A tyrosine at the end of a run of acidic loop residues is the landmark of this site on the molybdopterin synthase catalytic subunit from Methanobacteriales. The site also takes in a helix carrying both kinds of charge and a few strand residues. The binder is a nanobody (VHH).

Target sequence: MVIKIVEKDDEYYEIQDLVDSLKKDKKIDESGAIFTFEGFVRGTEKSNEGEKIVDKMILTTPNKEKAQKDLEKIAESVKIKYGIFRVAIIHFIGEFYTGDPLFLTAVLGPHRNETLDALKEVIERTKFDVEFKKEEISSTGTKIIMAGG

Starting nanobody: EVQLVESGGGLVQAGDSLRLSCTASGRLFRRRRMAWFRQAPGKEREFVSVINVKSGSTDYADSVRGRFSISADSAKNTVYLQMNSLKPEDTAVYYCAVLKNLDDDDDYGEDDVYHWGQGTQVTVSS

Folding the sequences together gives this model.
């Protein structure tokens, strides 16, 4: 099972790595869908005060082991709930610049509807149920602390 | 830049030792699983050894186990293959490779390779 929290500058992975891993699953002959999601860092953010240029983003977790187990719990519950075969998750932490990948996930299932619903739930629960702390630093050095994942 | 550069190949006599080096770009080295393969004349390319450069875990083909040793220097993004007690049947082009799978399973085929080096010739005379 590929569920990993990794330091951005320590390991390098691409969304295709997750797809390749899913296609090796023993249930591949019963499978009819793979859905993928890549979250990456935006260069601008909109706020009530207008559009801001984001220079750097820092993502941390106070408890990496707990965040790891929370991701594993999400993946397992989604597999059971939707009857899909595999969930792969790679979540990066550390310092990020515009365009850097932040979050890679892919799901393998028998048919498109349940597999798409599973992907959506993985994304939403990872964003809201797993403890990450996010800081955005503007080009002027001002810290912008954003709620949520 | 996506590069694997081997060096250290050459002509030696049976019983000699030889050390191969492979320097990788930072992106390739951060994929963690680096391997050596070899291709003897008229034969298919075969697995020799693998290291996970983060964990230090290693594995070897049975034909070289106990004679060859794989290691890494993370500061230099470099993997080494120390080849001792060389035999004429070790004669081959040796390729550095980065594996593409995310799992730490034992899949060491050509289809599991993300990126190949250019290869370096090792010739062992009797």
């Amino acid at each position: 099972m590929v569920i990993k929290i990794v330091e951005k500058d320590d390991e390098y992975y691409e969304i295709q790595d997750l797809v390749d891993s899913l296609k090796k699953d023993k249930k591949i002959d019963e499978s009819g869908a793979i859905f993928t999601f890549e979250g990456f860092v935006r260069g601008t953010e909109k706020s009530n005060e207008g559009e801001k240029i984001v220079d750097k983003m820092i993502l941390t977790t106070p408890n990496k082991e707990k965040a790891q187990k929370d991701l594993e719990k999400i993946a397992e519950s989604v597999k059971i709930k939707y009857g899909i075969f595999r969930v792969a998750i790679i979540h990066f932490i550390g310092e990020f610049y515009t365009g850097d990948p932040l979050f890679l996930t892919a799901v393998l299932g028998p048919h498109r509807n349940e597999t798409l619903d599973a992907l959506k739930e993985v994304i939403e629960r990872t964003k809201f149920d797993v403890e990450f702390k996010k800081e955005e630093i503007s080009s002027t050095g001002t810290k912008i602390i954003m709620a949520g994942g | 830049e996506v590069q694997l550069v081997e060096s250290g190949g050459g002509l030696v006599q049976a019983g000699d030792s030889l050390r191969l080096s492979c320097t990788a770009s930072g992106r390739l080295f951060r994929r963690r699983r680096m391997a050596w393969f070899r291709q003897a004349p008229g034969k298919e390319r075969e697995f020799v050894s693998v290291i996970n450069v983060k964990s230090g875990s290693t594995d070897y083909a049975d034909s070289v186990r106990g004679r060859f040793s794989i290691s890494a220097d993370s500061a230099k993004n470099t993997v080494y293959l120390q080849m001792n007690s060389l035999k004429p049947e070790d004669t081959a082009v040796y390729y550095c490779a980065v594996l593409k799978n995310l799992d730490d399973d034992d899949d060491y085929g050509e289809d599991d390779v993300y990126h190949w080096g250019q290869g370096t010739q090792v010739t062992v005379s009797s």

Every structure and every change in binding described here is a computed prediction, not a measurement. Residues are numbered sequentially along each chain, not by an antibody scheme.

In the starting model, the binder's CDR1 arginines meet the target's Asp9 to Tyr12 loop, and one of them, Arg31, forms a salt bridge with target Asp17. In CDR3, Leu102 rests against a largely hydrophobic patch, while Asp112 pairs with target Lys24.

## Variant 1: E110P

What does a proline at position 110 of CDR3 do?

Result: E110P is predicted to be tolerated, without gain. Neither glutamate nor proline keeps a steady contact with the target, and the starting design stays.

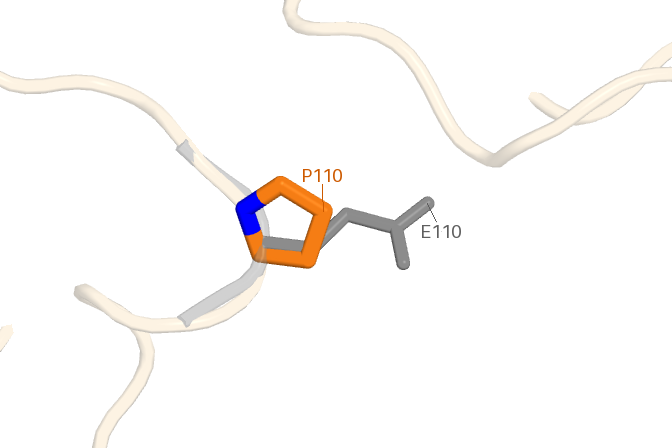
E110P, with no target residue near enough to draw; close-ups show the old side chain in gray, the new in orange and any target residues in blue. Here and below, any dashes link polar atoms that lie close in one sampled model; some don't hold up in repeat predictions, and the text doesn't count them.

## Variant 2: R30L, N101L, Y114L

What happens with leucine at one CDR1 and two CDR3 positions?

Result: The variant ranks far worse. Originally, binder Arg30 lies along target Asp9, Asp10 and Glu11, Asn101 grazes target Lys24, and Tyr114 hydrogen-bonds to target Glu14. The variant cannot be placed reliably on the target, so its contacts are unknown, and no single substitution can be blamed.

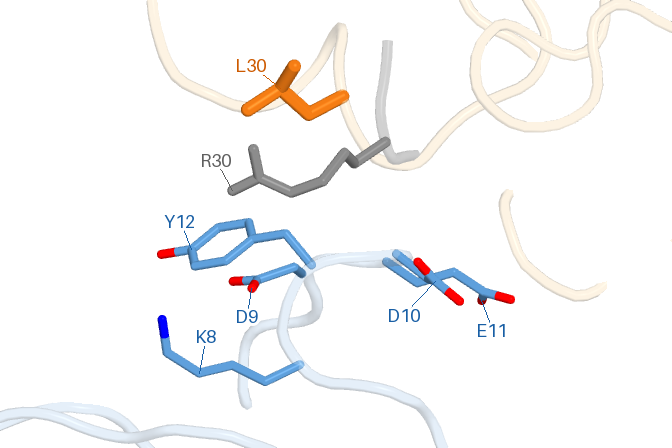
R30L beside the target loop from Lys8 to Tyr12.

## Variant 3: D111E

Does a longer acidic side chain at CDR3 position 111 matter?

Result: The predicted effect is neutral. The charge is preserved, and neither residue engages the target steadily.

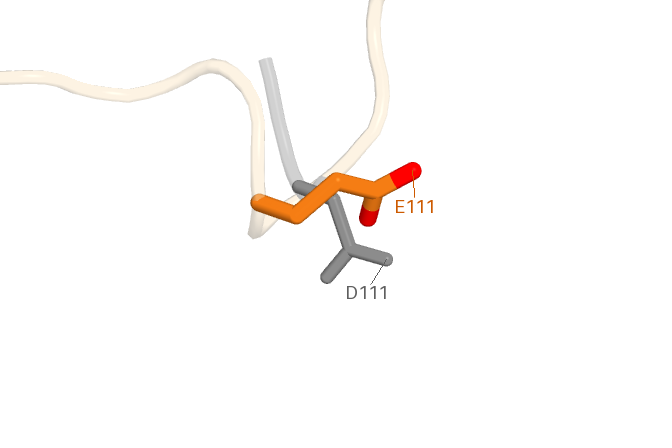
D111E, with no target residue close enough to draw.

## Variant 4: K54L, S55D, N101P

How do two CDR2 substitutions fare alongside a proline in CDR3?

Result: The variant ranks better and becomes the best design so far. Binder Leu54 gives up the lysine's salt bridges to target Asp10 and Glu11 but still touches Glu11, while Asp55, like the serine, has no steady partner. Where Asn101 only grazed target Lys24, Pro101 sits against target Tyr13 and Asp17.

Elsewhere, binder Leu102 reaches target Ser21, Asp103 gains a salt bridge to target Lys24, and Tyr114 loses its hydrogen bond. Proline may hold CDR3 in a shape that suits the helix, although its contribution is not isolated.

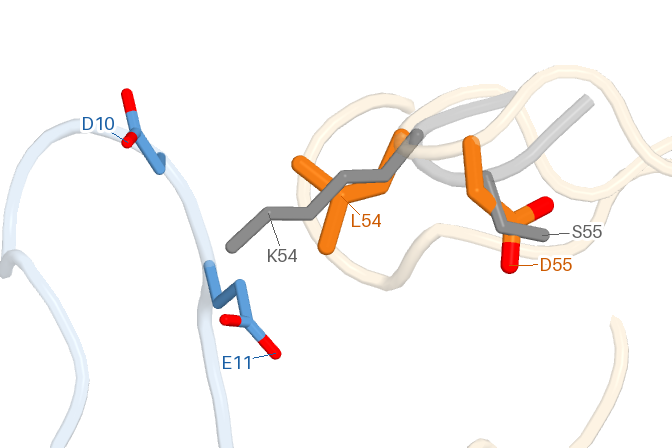
K54L and S55D with target Asp10 and Glu11.

## Variant 5: E110P

Does E110P behave differently with Pro101 in the same loop?

Result: It ranks level with the best design so far and is not kept. Position 110 still makes no lasting contact with either side chain.

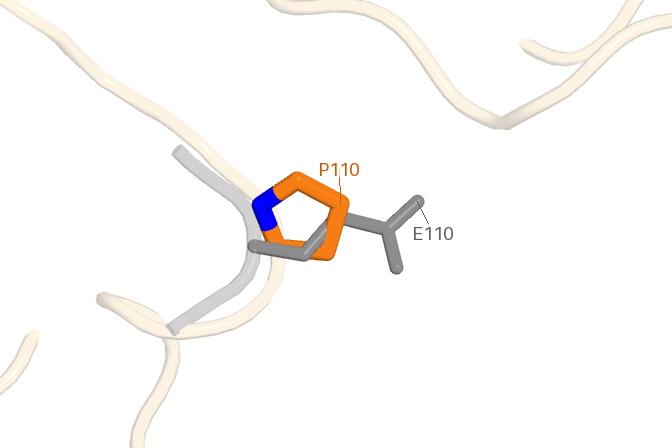
E110P, with no target residue within drawing range.

## Variant 6: R30Y

What follows when tyrosine replaces Arg30 in CDR1?

Result: The predicted effect is strongly negative. Tyr30 keeps the backbone hydrogen bond to target Tyr12 and still touches Asp10 and Glu11, but no longer reaches Asp9. A long, flexible, positive side chain probably suits this acidic stretch much better than a neutral ring.

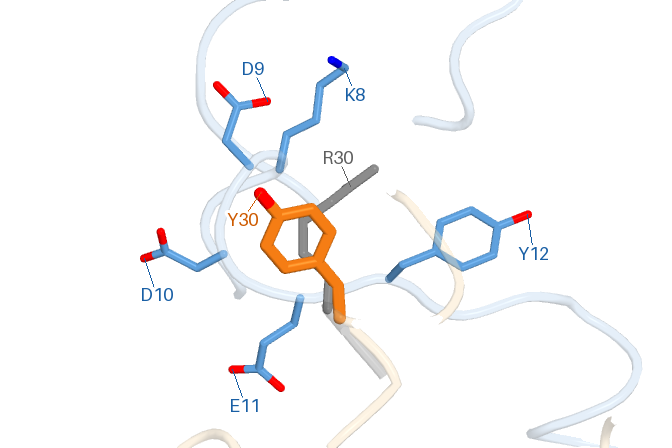
R30Y with target Lys8, Asp9, Asp10, Glu11 and Tyr12.

## Variant 7: L54K, P101N, D103L

What if positions 54 and 101 revert while CDR3 position 103 becomes leucine?

Result: This combination is inferior by the score. Binder Lys54 regains a salt bridge to target Asp10, and Asn101 keeps the proline's partners while hydrogen-bonding to the backbone of target Tyr12. Leu103 touches target Lys24 but cannot pair with its charge, though binder Asp107 now does. Tyr114 recovers its bond to target Glu14, and Leu102 loses target Ile90.

The new polar contacts apparently fail to offset what is lost, but the substitutions cannot be judged separately.

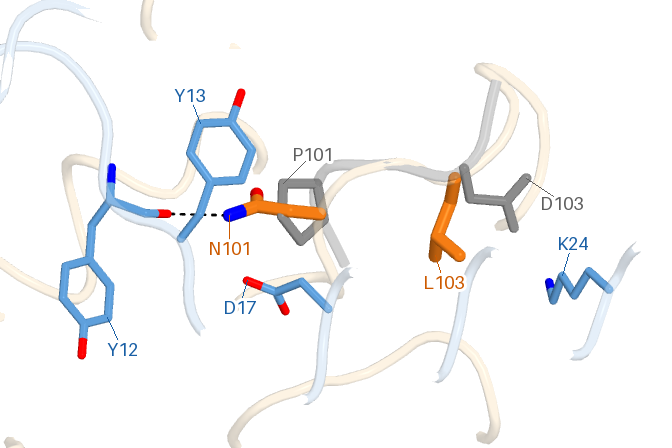
P101N and D103L with target Tyr12, Tyr13, Asp17 and Lys24.

## Variant 8: V53T

What comes of exchanging valine for the similarly shaped threonine in CDR2?

Result: V53T is predicted to be advantageous and is carried forward. Neither residue contacts the target steadily. Binder Tyr114 regains its hydrogen bond to target Glu14, but that change lies in another loop, and the contacts do not clearly explain the gain.

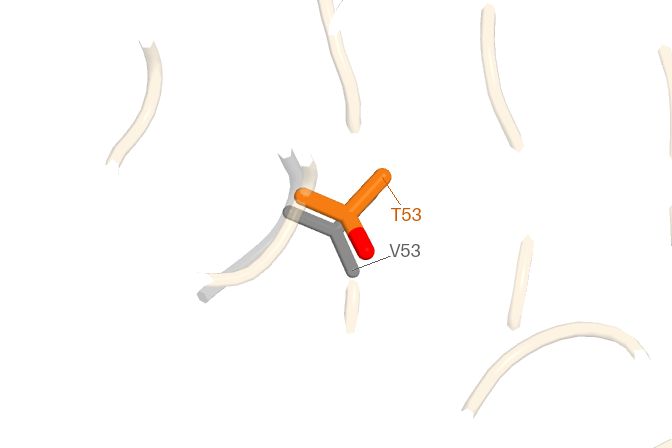
V53T, with no target residue near enough to show.

## Variant 9: D111E

How does D111E fare in the design carrying Thr53?

Result: The ranking is essentially unchanged. Position 111 again lacks a steady target partner, and aspartate stays.

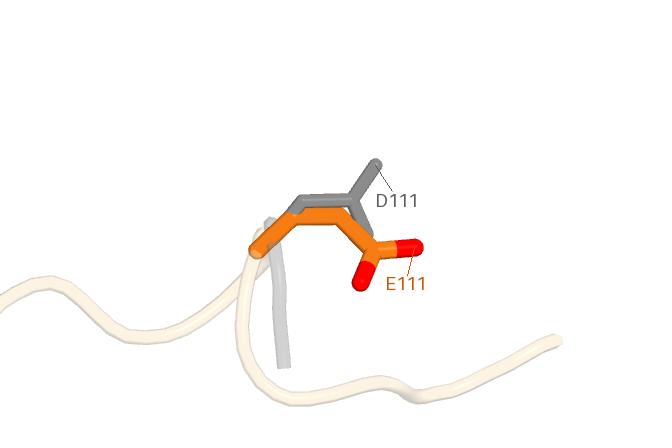
D111E, with no target residue within drawing range.

## Variant 10: L102I, D103E, Y114L

What do two conservative CDR3 substitutions do together with leucine at 114?

Result: The set is predicted to be tolerated but is not adopted. Binder Ile102 retains target Val2, Tyr13, Asp17, Leu18 and Ser21, losing Lys4 and Ile90. Glu103 drops the salt bridge to target Lys24, and Leu114 leaves target Glu14 and merely brushes Asp17. Binder Asp104 now touches Lys24, while Lys100 brings a like charge near it. The contacts do not explain why these losses cost so little.

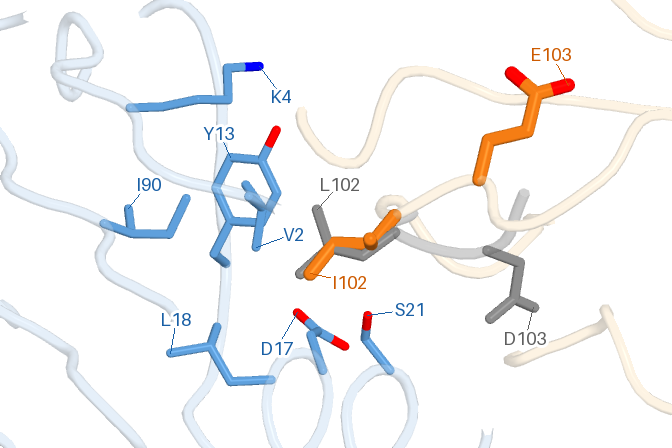
L102I and D103E with target Val2, Lys4, Tyr13, Asp17, Leu18, Ser21 and Ile90.

## Variant 11: Y114T

What happens when Tyr114 in CDR3 shrinks to threonine?

Result: Y114T is superior by the score and joins the best design so far. The tyrosine touches and hydrogen-bonds to target Glu14, whereas threonine makes no steady contact. That bond therefore appears dispensable, although the contacts give no reason for the improvement.

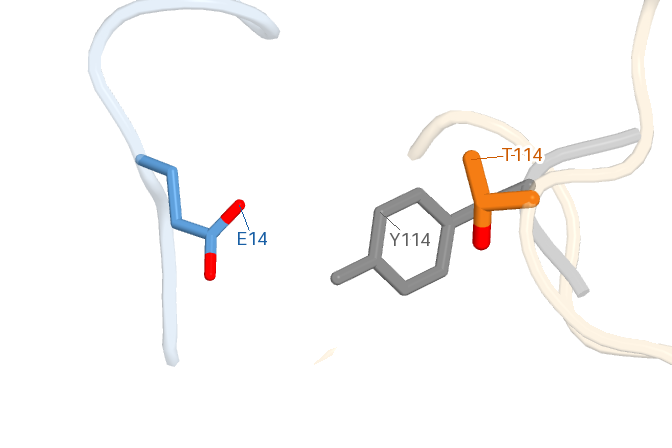
Y114T with target Glu14.

## Variant 12: R32N

How does a neutral asparagine compare with Arg32 in CDR1?

Result: The two rank about the same, and arginine stays. Both hydrogen-bond to the backbone of target Asp10, suggesting that charge is not essential here. Elsewhere, binder Asp103 loses its close packing against target Lys24.

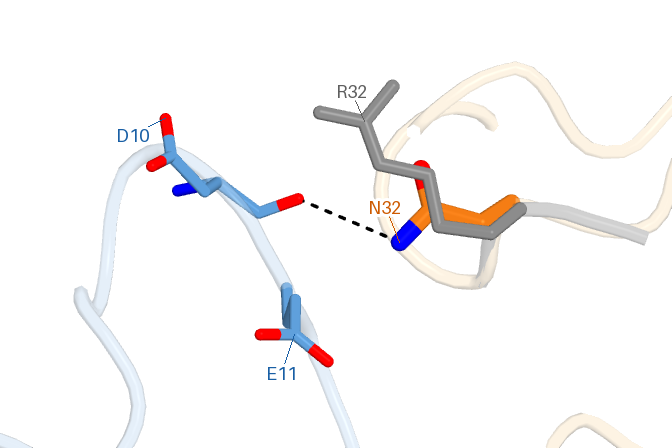
R32N with target Asp10 and Glu11.

## Variant 13: D103I

What does a hydrophobic isoleucine do at CDR3 position 103?

Result: The predicted effect is neutral, so Asp103 remains. Ile103 lies against target Asp20 and Lys24, while the salt bridges to Lys24 from binder Asp103 and Asp112 disappear. The new packing may compensate for the lost charge pairing.

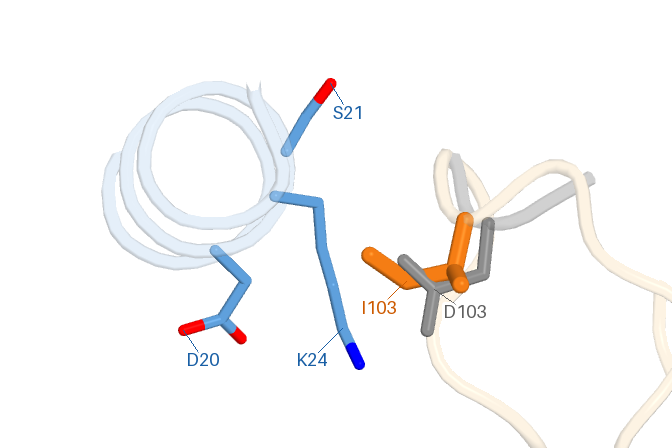
D103I with target Asp20, Ser21 and Lys24.

## Variant 14: R27A, R30A, D112S

What if small residues replace two CDR1 arginines and a CDR3 aspartate?

Result: The combination is predicted to be damaging. Binder Ala27 only skims target Tyr12, against which the arginine rests. Ala30 keeps the backbone bond to Tyr12 and contact with Glu11 but loses target Asp9 and Asp10. Ser112 gives up the salt bridge to target Lys24. Poorer coverage of the acidic loop is a plausible cause, though no substitution is isolated.

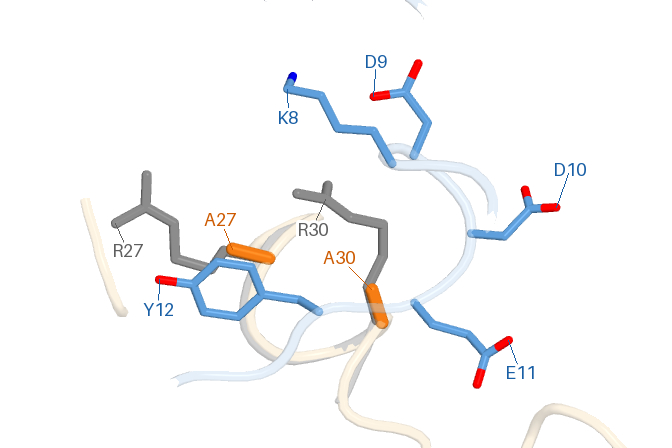
R30A and R27A beside the target loop from Lys8 to Tyr12.

## Variant 15: D103I, E110P, D111E

What do three individually tolerated CDR3 substitutions do together?

Result: They leave the ranking about where it is and are not kept. Ile103 again meets target Asp20 and Lys24, at the cost of the salt bridges from binder positions 103 and 112. Positions 110 and 111 still have no steady partners.

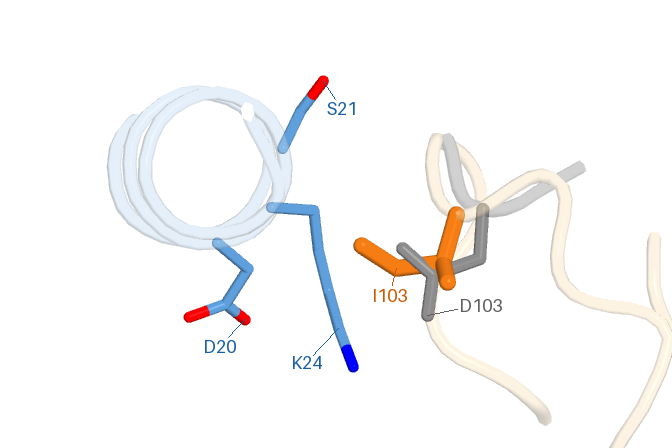
D103I beside target Asp20, Ser21 and Lys24.

## Variant 16: R27M

How does methionine, long but uncharged, compare with Arg27 in CDR1?

Result: R27M ranks far worse. Arg27 rests against target Tyr12, whereas the variant has no reliable modelled placement. Arginine may suit the aromatic ring and its acidic surroundings. The alanine in variant 14 fits that reading, though the contacts do not explain why that combination suffers less.

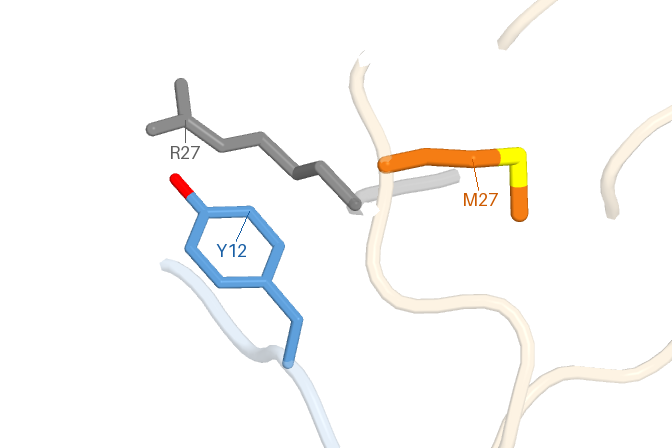
R27M with target Tyr12, the variant laid onto the earlier design's pose.

## The overall best design

Variant 11 is the overall best, carrying V53T, K54L, S55D, N101P and Y114T. It ranks far better than the start, and its interface is predicted with confidence.

Final sequence: EVQLVESGGGLVQAGDSLRLSCTASGRLFRRRRMAWFRQAPGKEREFVSVINTLDGSTDYADSVRGRFSISADSAKNTVYLQMNSLKPEDTAVYYCAVLKPLDDDDDYGEDDVTHWGQGTQVTVSS

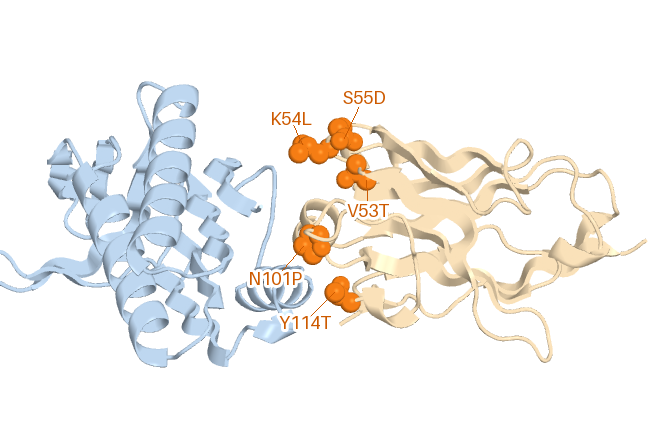
The whole final complex, with the target pale blue, the binder pale orange and side chains that differ from the start as orange spheres.

## What this target wants

At the target's acidic loop and Tyr12, the predictions favor arginine at binder positions 27 and 30. Arg31 also touches Tyr12 and pairs with target Asp17, but is untested. Position 32 accepts arginine or asparagine, either of which bonds to the backbone of target Asp10.

Around target Tyr13 and the helix, the favored designs use binder Pro101 and a branched hydrophobic residue at 102. The proline is supported only as a set with Leu54 and Asp55. In the final model, binder Lys100 pairs with target Asp20, and Asp103, Asp105 and Asp112 pair with target Lys24, although isoleucine does about as well at 103.

Threonine is favored at binder positions 53 and 114 despite making no steady contact, while the substitutions tried at 110 and 111 change little. Above all, the predictions argue against replacing Arg27 or Arg30 with hydrophobic, aromatic or very small side chains.